Side-chain changes in a minibinder against a DUF4325 domain-containing protein

A loop glycine flanked by two tyrosines marked the site on the target, a DUF4325 domain-containing protein, where a 91-residue minibinder was modelled. All structures and outcomes were computed rather than measured, with each change judged by how a prediction rated the interface.

Target sequence: MVEINICDDFTDTPGARTYDDGEFSGQEFYDKILLPKYEEALKKKVKLQIDLDGTYGYASSFLNEAFSRLGNKYKPNEVWDNLILISNEVPKYIDKIKEYIYEKRK

Starting binder: SRRRIVTFSVDPLPDGRLDVRLEEDGEVLSREIVTVEEFFAEAPRFAARVLALVPRPEKGRILLRSLLTDVRKNPRRPPPIELPVPRGPRQ

A model of the two together, with the target as the first chain:
């Protein structure tokens, strides 16, 4: 099983979008955690589980930056099929993350 | 043990103004329609309202700073902030 718990593995306050905007950004999360774990899951032929519960909340910019990068590096349909998202505190994050995965980046 | 959700949202309107909402578990606590200039002039007041509802205002400030940055940089699609916090007075 390949897993991420954002609160435990990265930050309990995921707010910044990019490195330029502050520490513990969505860009940093993508570079240091999300992408490496996603690629590990692909190599092991398992889904990546991501638990979003436990933080003090999310700025949508954090989620947007991290997941739009993943959906643009790999095909969005494949990314969506390879993720298991847990968001019991705020179930709508699952829908938002799907939207961000399909968002085209320039 | 259930957490309450405080949401602070800033949504652009077609005429360029911002729909600024503060909600708790889906109930609108306040809603104001302001210009972008008024939003930034009033940002300390909006921040104070949000921070009064959270147990850890320093954490709330981090998320609020990110929202303000996104409104400035991406005014057509500013993100909401959703804070899963216990109901109760500020500590």
């Amino acid at each position: 099983m390949v897993e991420i718990n954002i609160c435990d593995d990265f930050t309990d306050t995921p707010g910044a979008r990019t490195y330029d905007d502050g520490e513990f950004s969505g860009q940093e999360f993508y570079d240091k955690i999300l992408l490496p774990k996603y690629e590990e899951a692909l190599k092991k032929k398992v889904k990546l589980q991501i638990d979003l519960d436990g933080t003090y909340g999310y700025a949508s910019s954090f989620l947007n930056e991290a997941f739009s990068r993943l959906g643009n590096k790999y095909k969005p349909n494949e990314v969506w099929d390879n993720l298991i998202l847990i968001s019991n505190e705020v179930p709508k994050y699952i829908d938002k993350i799907k939207e961000y995965i399909y968002e085209k980046r320039k | 043990s259930r957490r309450r959700i405080v949401t602070f949202s800033v949504d652009p309107l077609p005429d360029g103004r911002l729909d600024v909402r503060l909600e708790e578990d889906g109930e609108v606590l306040s809603r104001e329609i302001v210009t972008v200039e008024e939003f930034f002039a009033e940002a300390p007041r909006f921040a104070a309202r949000v921070l009064a509802l959270v147990p850890r205002p320093e954490k709330g400030r981090i998320l609020l700073r990110s929202l303000l940055t996104d409104v400035r940089k991406n005014p057509r699609r500013p993100p909401p902030i959703e804070l899963p916090v216990p109901r109760g007075p500020r500590q």

The binder's second helix lay across that glycine, G57, its neighbours Y56 and Y58, and the target's stretch from D12 to D21. The first and fourth binder strands reached target residues S60, E89, V90, K92 and Y93. Each trial altered the baseline, the best design up to that point, and was compared with it.

Trial 1. L63→A, in the second helix, was predicted to be strongly deleterious. The leucine had rested against target residues T13, G57 and Y58, whereas the alanine variant could not be placed reliably. A methyl group was probably too small to cover this patch.

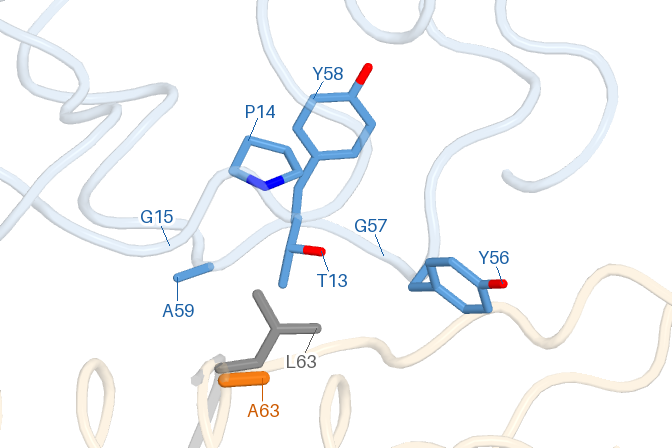
L63→A overlaid on the earlier pose near target T13, G57 and Y58, with the old side chain gray, the new one orange and target residues blue. Here and below, any dashes link polar atoms that lie close in one sampled model; some don't hold up in repeat predictions, and the text doesn't count them.

Trial 2. With L63→E, predicted affinity was far lower. No dependable binding arrangement emerged, plausibly because a carboxylate in the leucine's place would have had to shed water without gaining a positive partner.

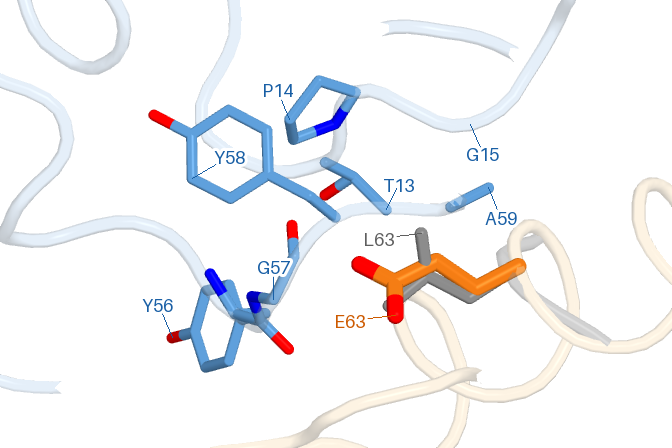
L63→E overlaid on the earlier pose beside target T13, G57 and Y58.

Trial 3. L63→Q was predicted to be severely damaging, and the binder's placement was again uncertain. Glutamine is uncharged and close to leucine in size, so the three substitutions together suggested a need for nonpolar bulk against the target's T13, G57 and Y58.

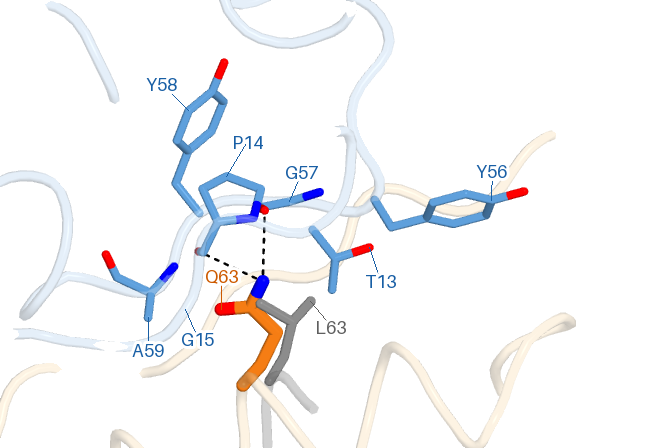
L63→Q with target T13, G57 and Y58.

Trial 4. K59→R, in the second helix, lowered predicted affinity. Like lysine, arginine formed a salt bridge with the target's D12 and lay against T13 and Y56. Binder L63 even gained contact with target A59, and binder S66 a hydrogen bond to target S61, so the contacts did not explain the decline.

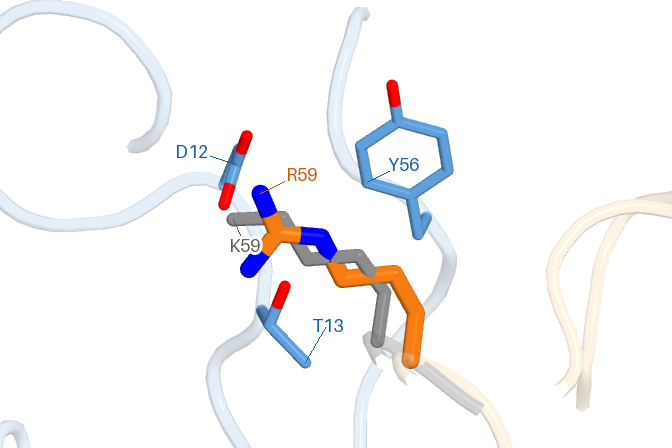
K59→R beside target D12, T13 and Y56.

Trial 5. S66→I, further along that helix, was predicted to be deleterious. Serine had sat against the target's G15 and hydrogen-bonded to the backbone of G15 and A16. The variant had no well-defined placement, perhaps because branched isoleucine could not fit so near the target's main chain.

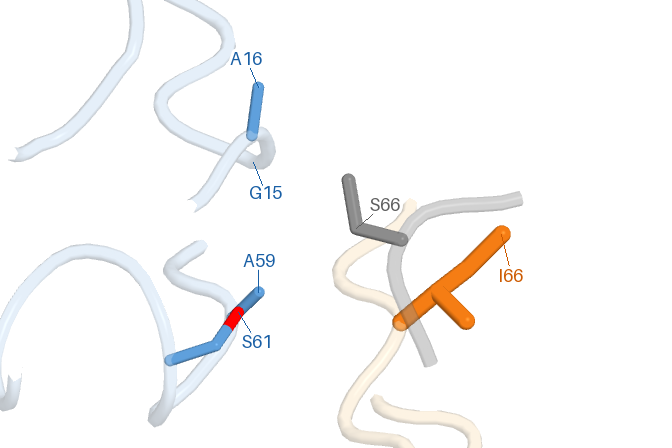
S66→I overlaid on the earlier pose near target G15 and A16.

Trial 6. With R3→Y, in the first strand, the modelled interface improved. Arginine had formed a salt bridge with the target's E89, whereas tyrosine kept only the packing against it. The flat ring may have offered a better surface than the flexible arginine. This change was carried forward.

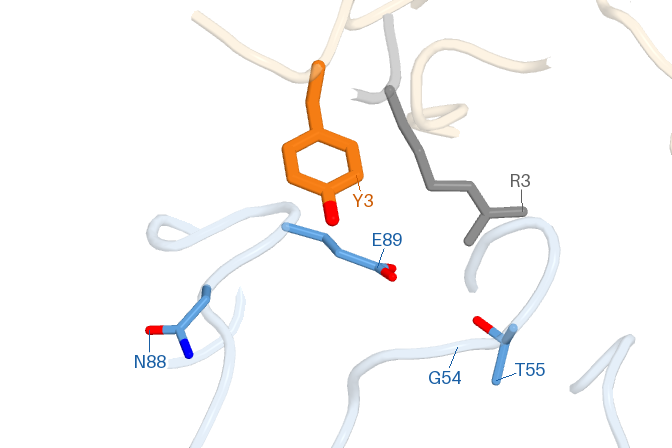
R3→Y with target T55, N88 and E89.

Trial 7. E82→R, in the fourth strand, was predicted to be highly damaging. Glutamate had lain against the target's K92 in a salt bridge, and reversing its charge left the complex poorly defined. Repulsion from K92 and nearby K96 was a likely cause.

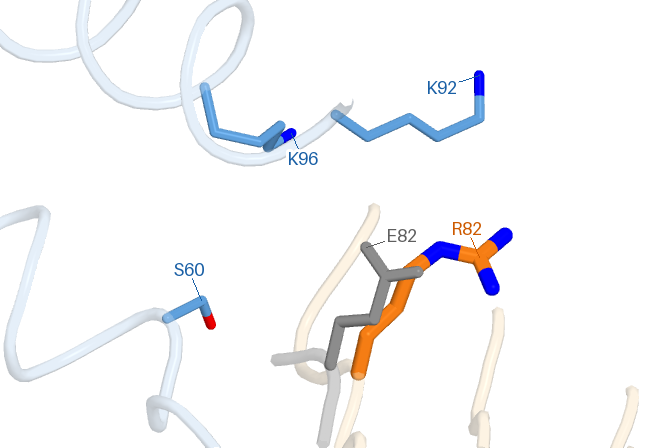
E82→R near target S60, K92 and K96.

Trial 8. D70→N, in the second helix, was predicted to be neutral. A hydrogen bond to the target's R17 replaced the salt bridge, and contact with target S61 disappeared. An uncharged polar partner apparently sufficed for R17, but the baseline kept D70.

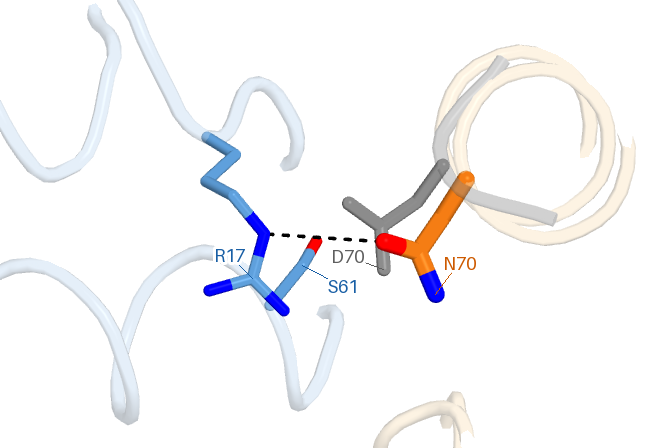
D70→N beside target R17 and S61.

Trial 9. K59→M made predicted affinity much lower, and no reliable complex was obtained. Methionine resembles the long stem that lysine laid against the target's T13 and Y56 but lacks its charge, which pointed to the importance of pairing with target D12.

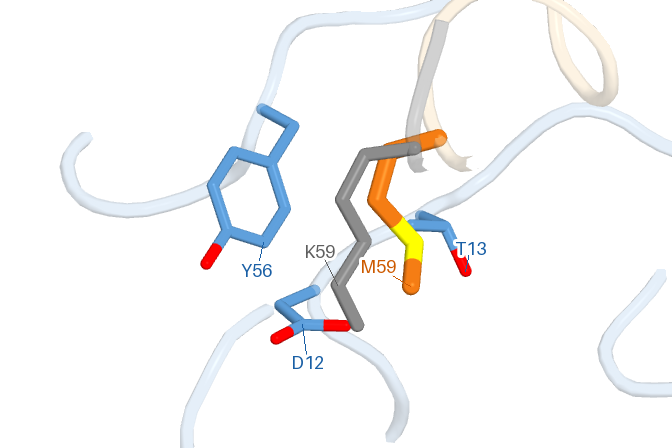
K59→M with target D12, T13 and Y56.

Trial 10. After L83→R, in the fourth strand, the modelled interface deteriorated sharply. Leucine had made no consistent contact with the target, so lost contacts could not explain why the variant's placement became uncertain. The charged side chain may have disturbed the binder's own packing.

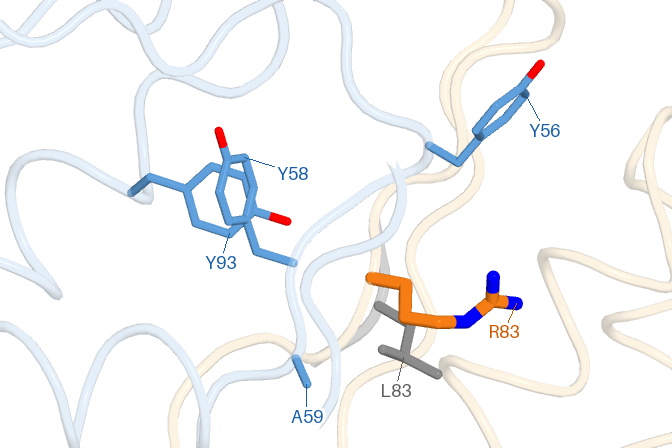
L83→R near target Y56, Y58, A59 and Y93.

Trial 11. K59→I was predicted to be strongly deleterious, leaving the binder without a convincing position. Like methionine, isoleucine could not replace the salt bridge to the target's D12, and a nonpolar surface for T13 and Y56 seemed insufficient by itself.

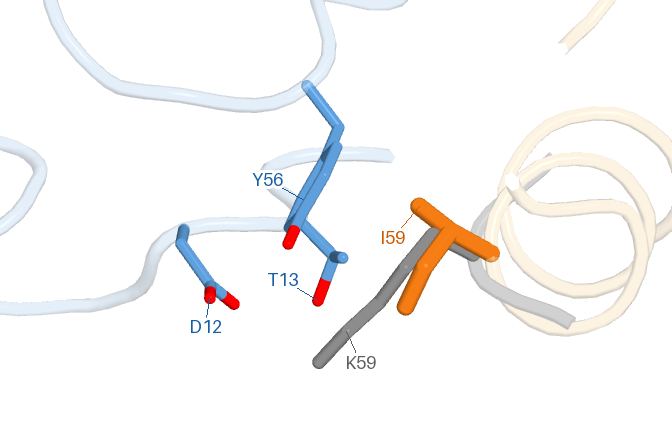
K59→I beside target D12, T13 and Y56.

Trial 12. With I81→D, in the fourth strand, predicted affinity was far lower. Neither residue touched the target consistently, but the binder shifted. Its P79 and E82 lost their packing against target S61 and K92, respectively, and its P80 lost a backbone hydrogen bond to target S60. Binder R77 also approached the like-charged R17 of the target. Isoleucine had probably helped hold the strand in place.

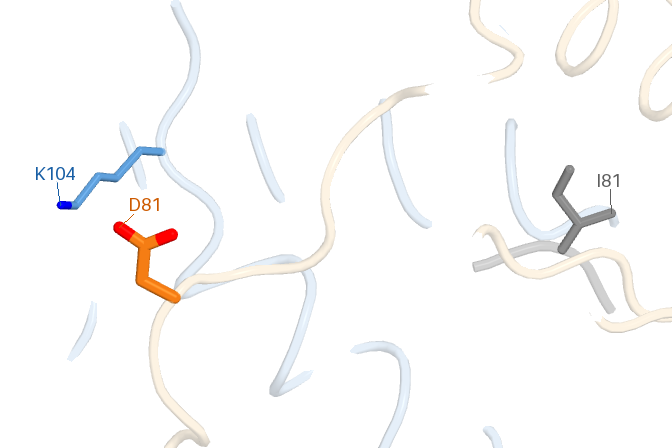
I81→D near target K104, with the old binder overlaid on the new pose.

Trial 13. S66→A was predicted to be beneficial. Alanine stayed against the target's G15 while giving up the hydrogen bond to the backbone of A16. Taken with the isoleucine result, this suggested that small size mattered more here than a hydroxyl, and alanine's preference for helices may have helped. A66 joined Y3 in the baseline.

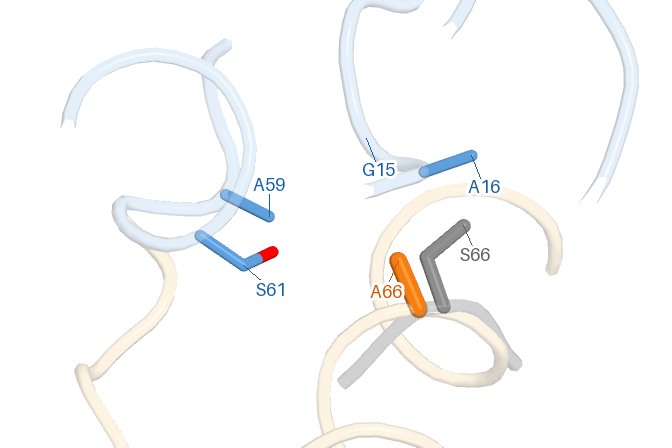
S66→A with target G15, A16, A59 and S61.

Trial 14. Q91→Y, at the binder's C-terminus, was predicted to be tolerated, with no clear gain. Neither side chain engaged the target consistently, as might be expected at the end of a loop, and Q91 was retained.

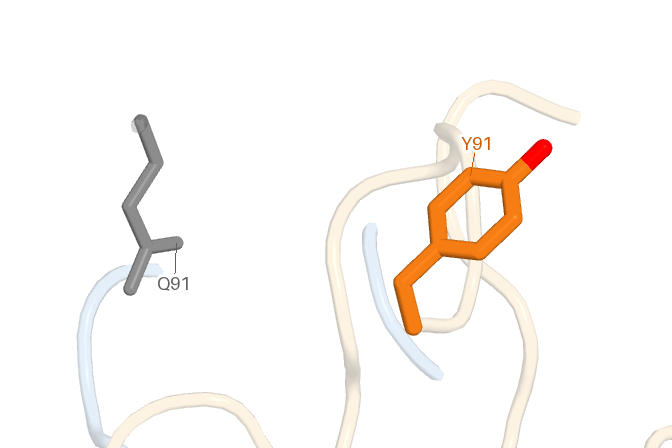
Q91→Y with the old binder overlaid on the new pose and no target residue close enough to draw.

Trial 15. L63→E, repeated on the baseline carrying Y3 and A66, was again predicted to be severely damaging. Leucine had still covered the target's T13, G57 and Y58, and the variant could not be positioned with confidence. The intervening changes had apparently not eased the need for a nonpolar residue.

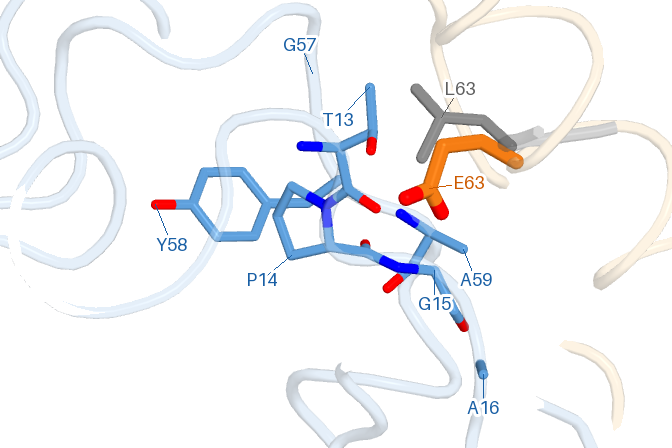
L63→E overlaid on the earlier pose near target T13, A16, G57 and Y58.

Trial 16. P79→S, in the fourth strand, raised predicted affinity. Proline had pressed against the target's S60 and S61, whereas serine only grazed S60. The reduced contact did not explain the gain, although removing the proline ring may have relaxed the backbone. S79 entered the baseline.

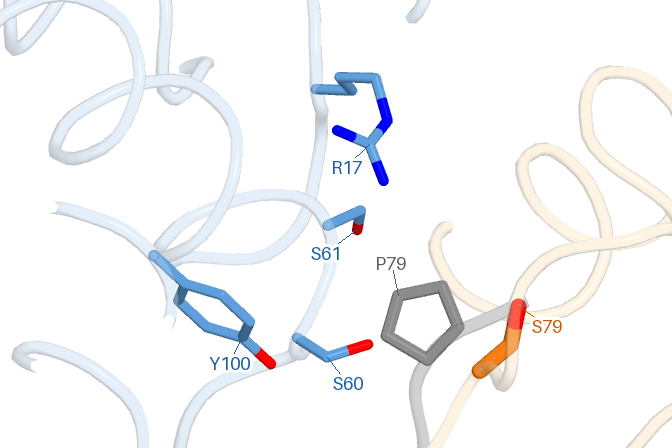
P79→S beside target R17, S60, S61 and Y100.

Trial 17. With K59→W, the modelled interface deteriorated greatly. Tryptophan still touched the target's Y56 but lost T13 and the salt bridge to D12. Binder R56 and K73 also lost their packing against target Y56 and D21, respectively. The bulky ring may have compounded the loss of charge by unsettling these contacts.

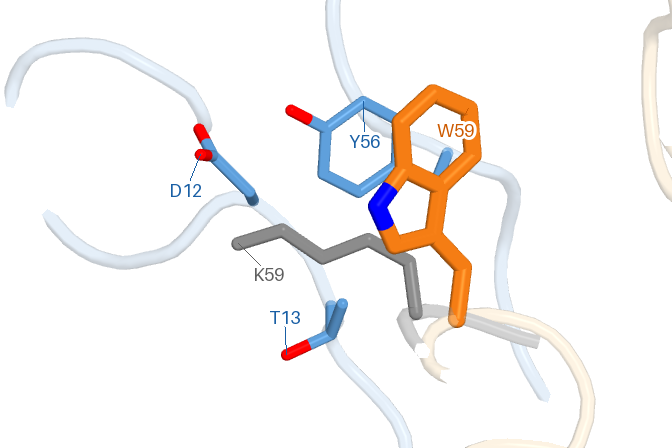
K59→W with target D12, T13 and Y56.

Trial 18. P80→S, in the fourth strand, was predicted to be advantageous. Serine gave up proline's packing against the target's S60, preserved the backbone hydrogen bonds to it, and added a hydrogen bond to target K96. Binder E82 also regained its salt bridge with target K92. A small polar residue seemed to suit this lysine-bearing helix, and S80 was kept.

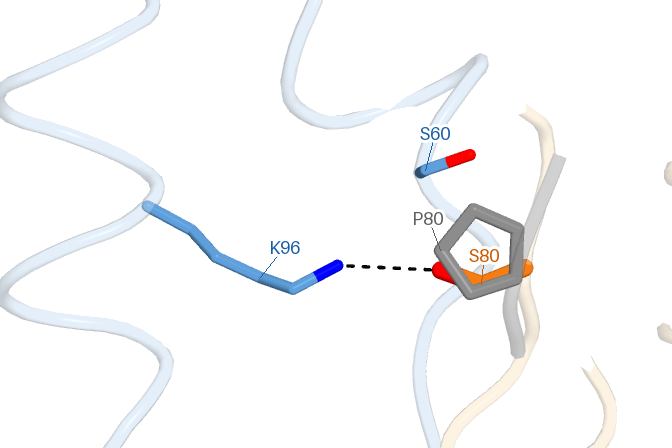
P80→S near target S60 and K96.

Trial 19. S79→V was predicted to be neutral. Serine had brushed the target's S60, and valine made similarly faint contact with S60 and S61. This fitted the idea that the earlier gain came from removing proline rather than adding a hydroxyl. The baseline retained S79.

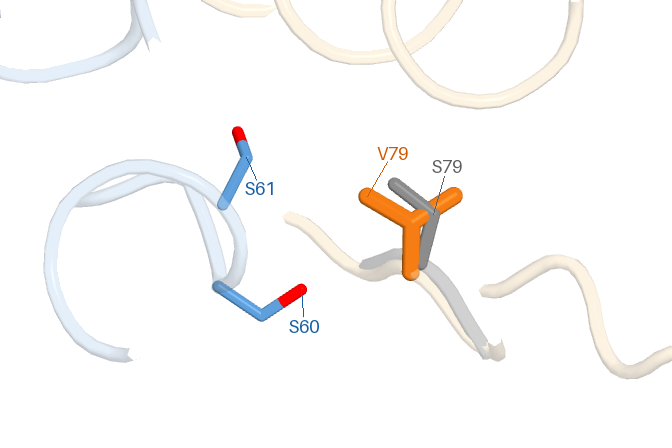
S79→V beside target S60 and S61.

The best design overall came from trial 18 and combined R3→Y, S66→A, P79→S and P80→S. Its interface was modelled with confidence, and its predicted affinity was far higher than that of the starting binder.

Final binder: SRYRIVTFSVDPLPDGRLDVRLEEDGEVLSREIVTVEEFFAEAPRFAARVLALVPRPEKGRILLRALLTDVRKNPRRPSSIELPVPRGPRQ

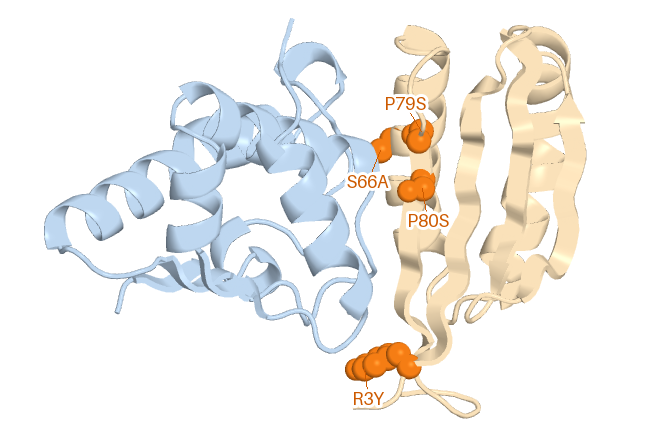
The whole final complex, with the target pale blue, the binder pale orange and the side chains that differ from the start as orange spheres.

Against this target, the predictions favored a binder helix with nonpolar leucine at 63, covering the target's T13, G57 and Y58, and lysine at 59, pairing with its D12. Even arginine was a poorer choice at 59. The same helix did best with small alanine at 66 against target G15, while either aspartate or asparagine at 70 served as a partner for target R17.

In the binder's strands, the predictions favored tyrosine at 3, which both packed against and hydrogen-bonded to target E89 in the final model. They also favored serine at 80 and glutamate at 82 facing the target's K92 and K96, with backbone hydrogen bonds to its S60 and Y58, and serine or valine at 79. The choices they disfavored were a small or polar residue at 63, an uncharged one at 59, branched bulk at 66, positive charge at 82, proline at 79 or 80, and charged replacements for I81 and L83, which appeared to matter despite little direct contact with the target.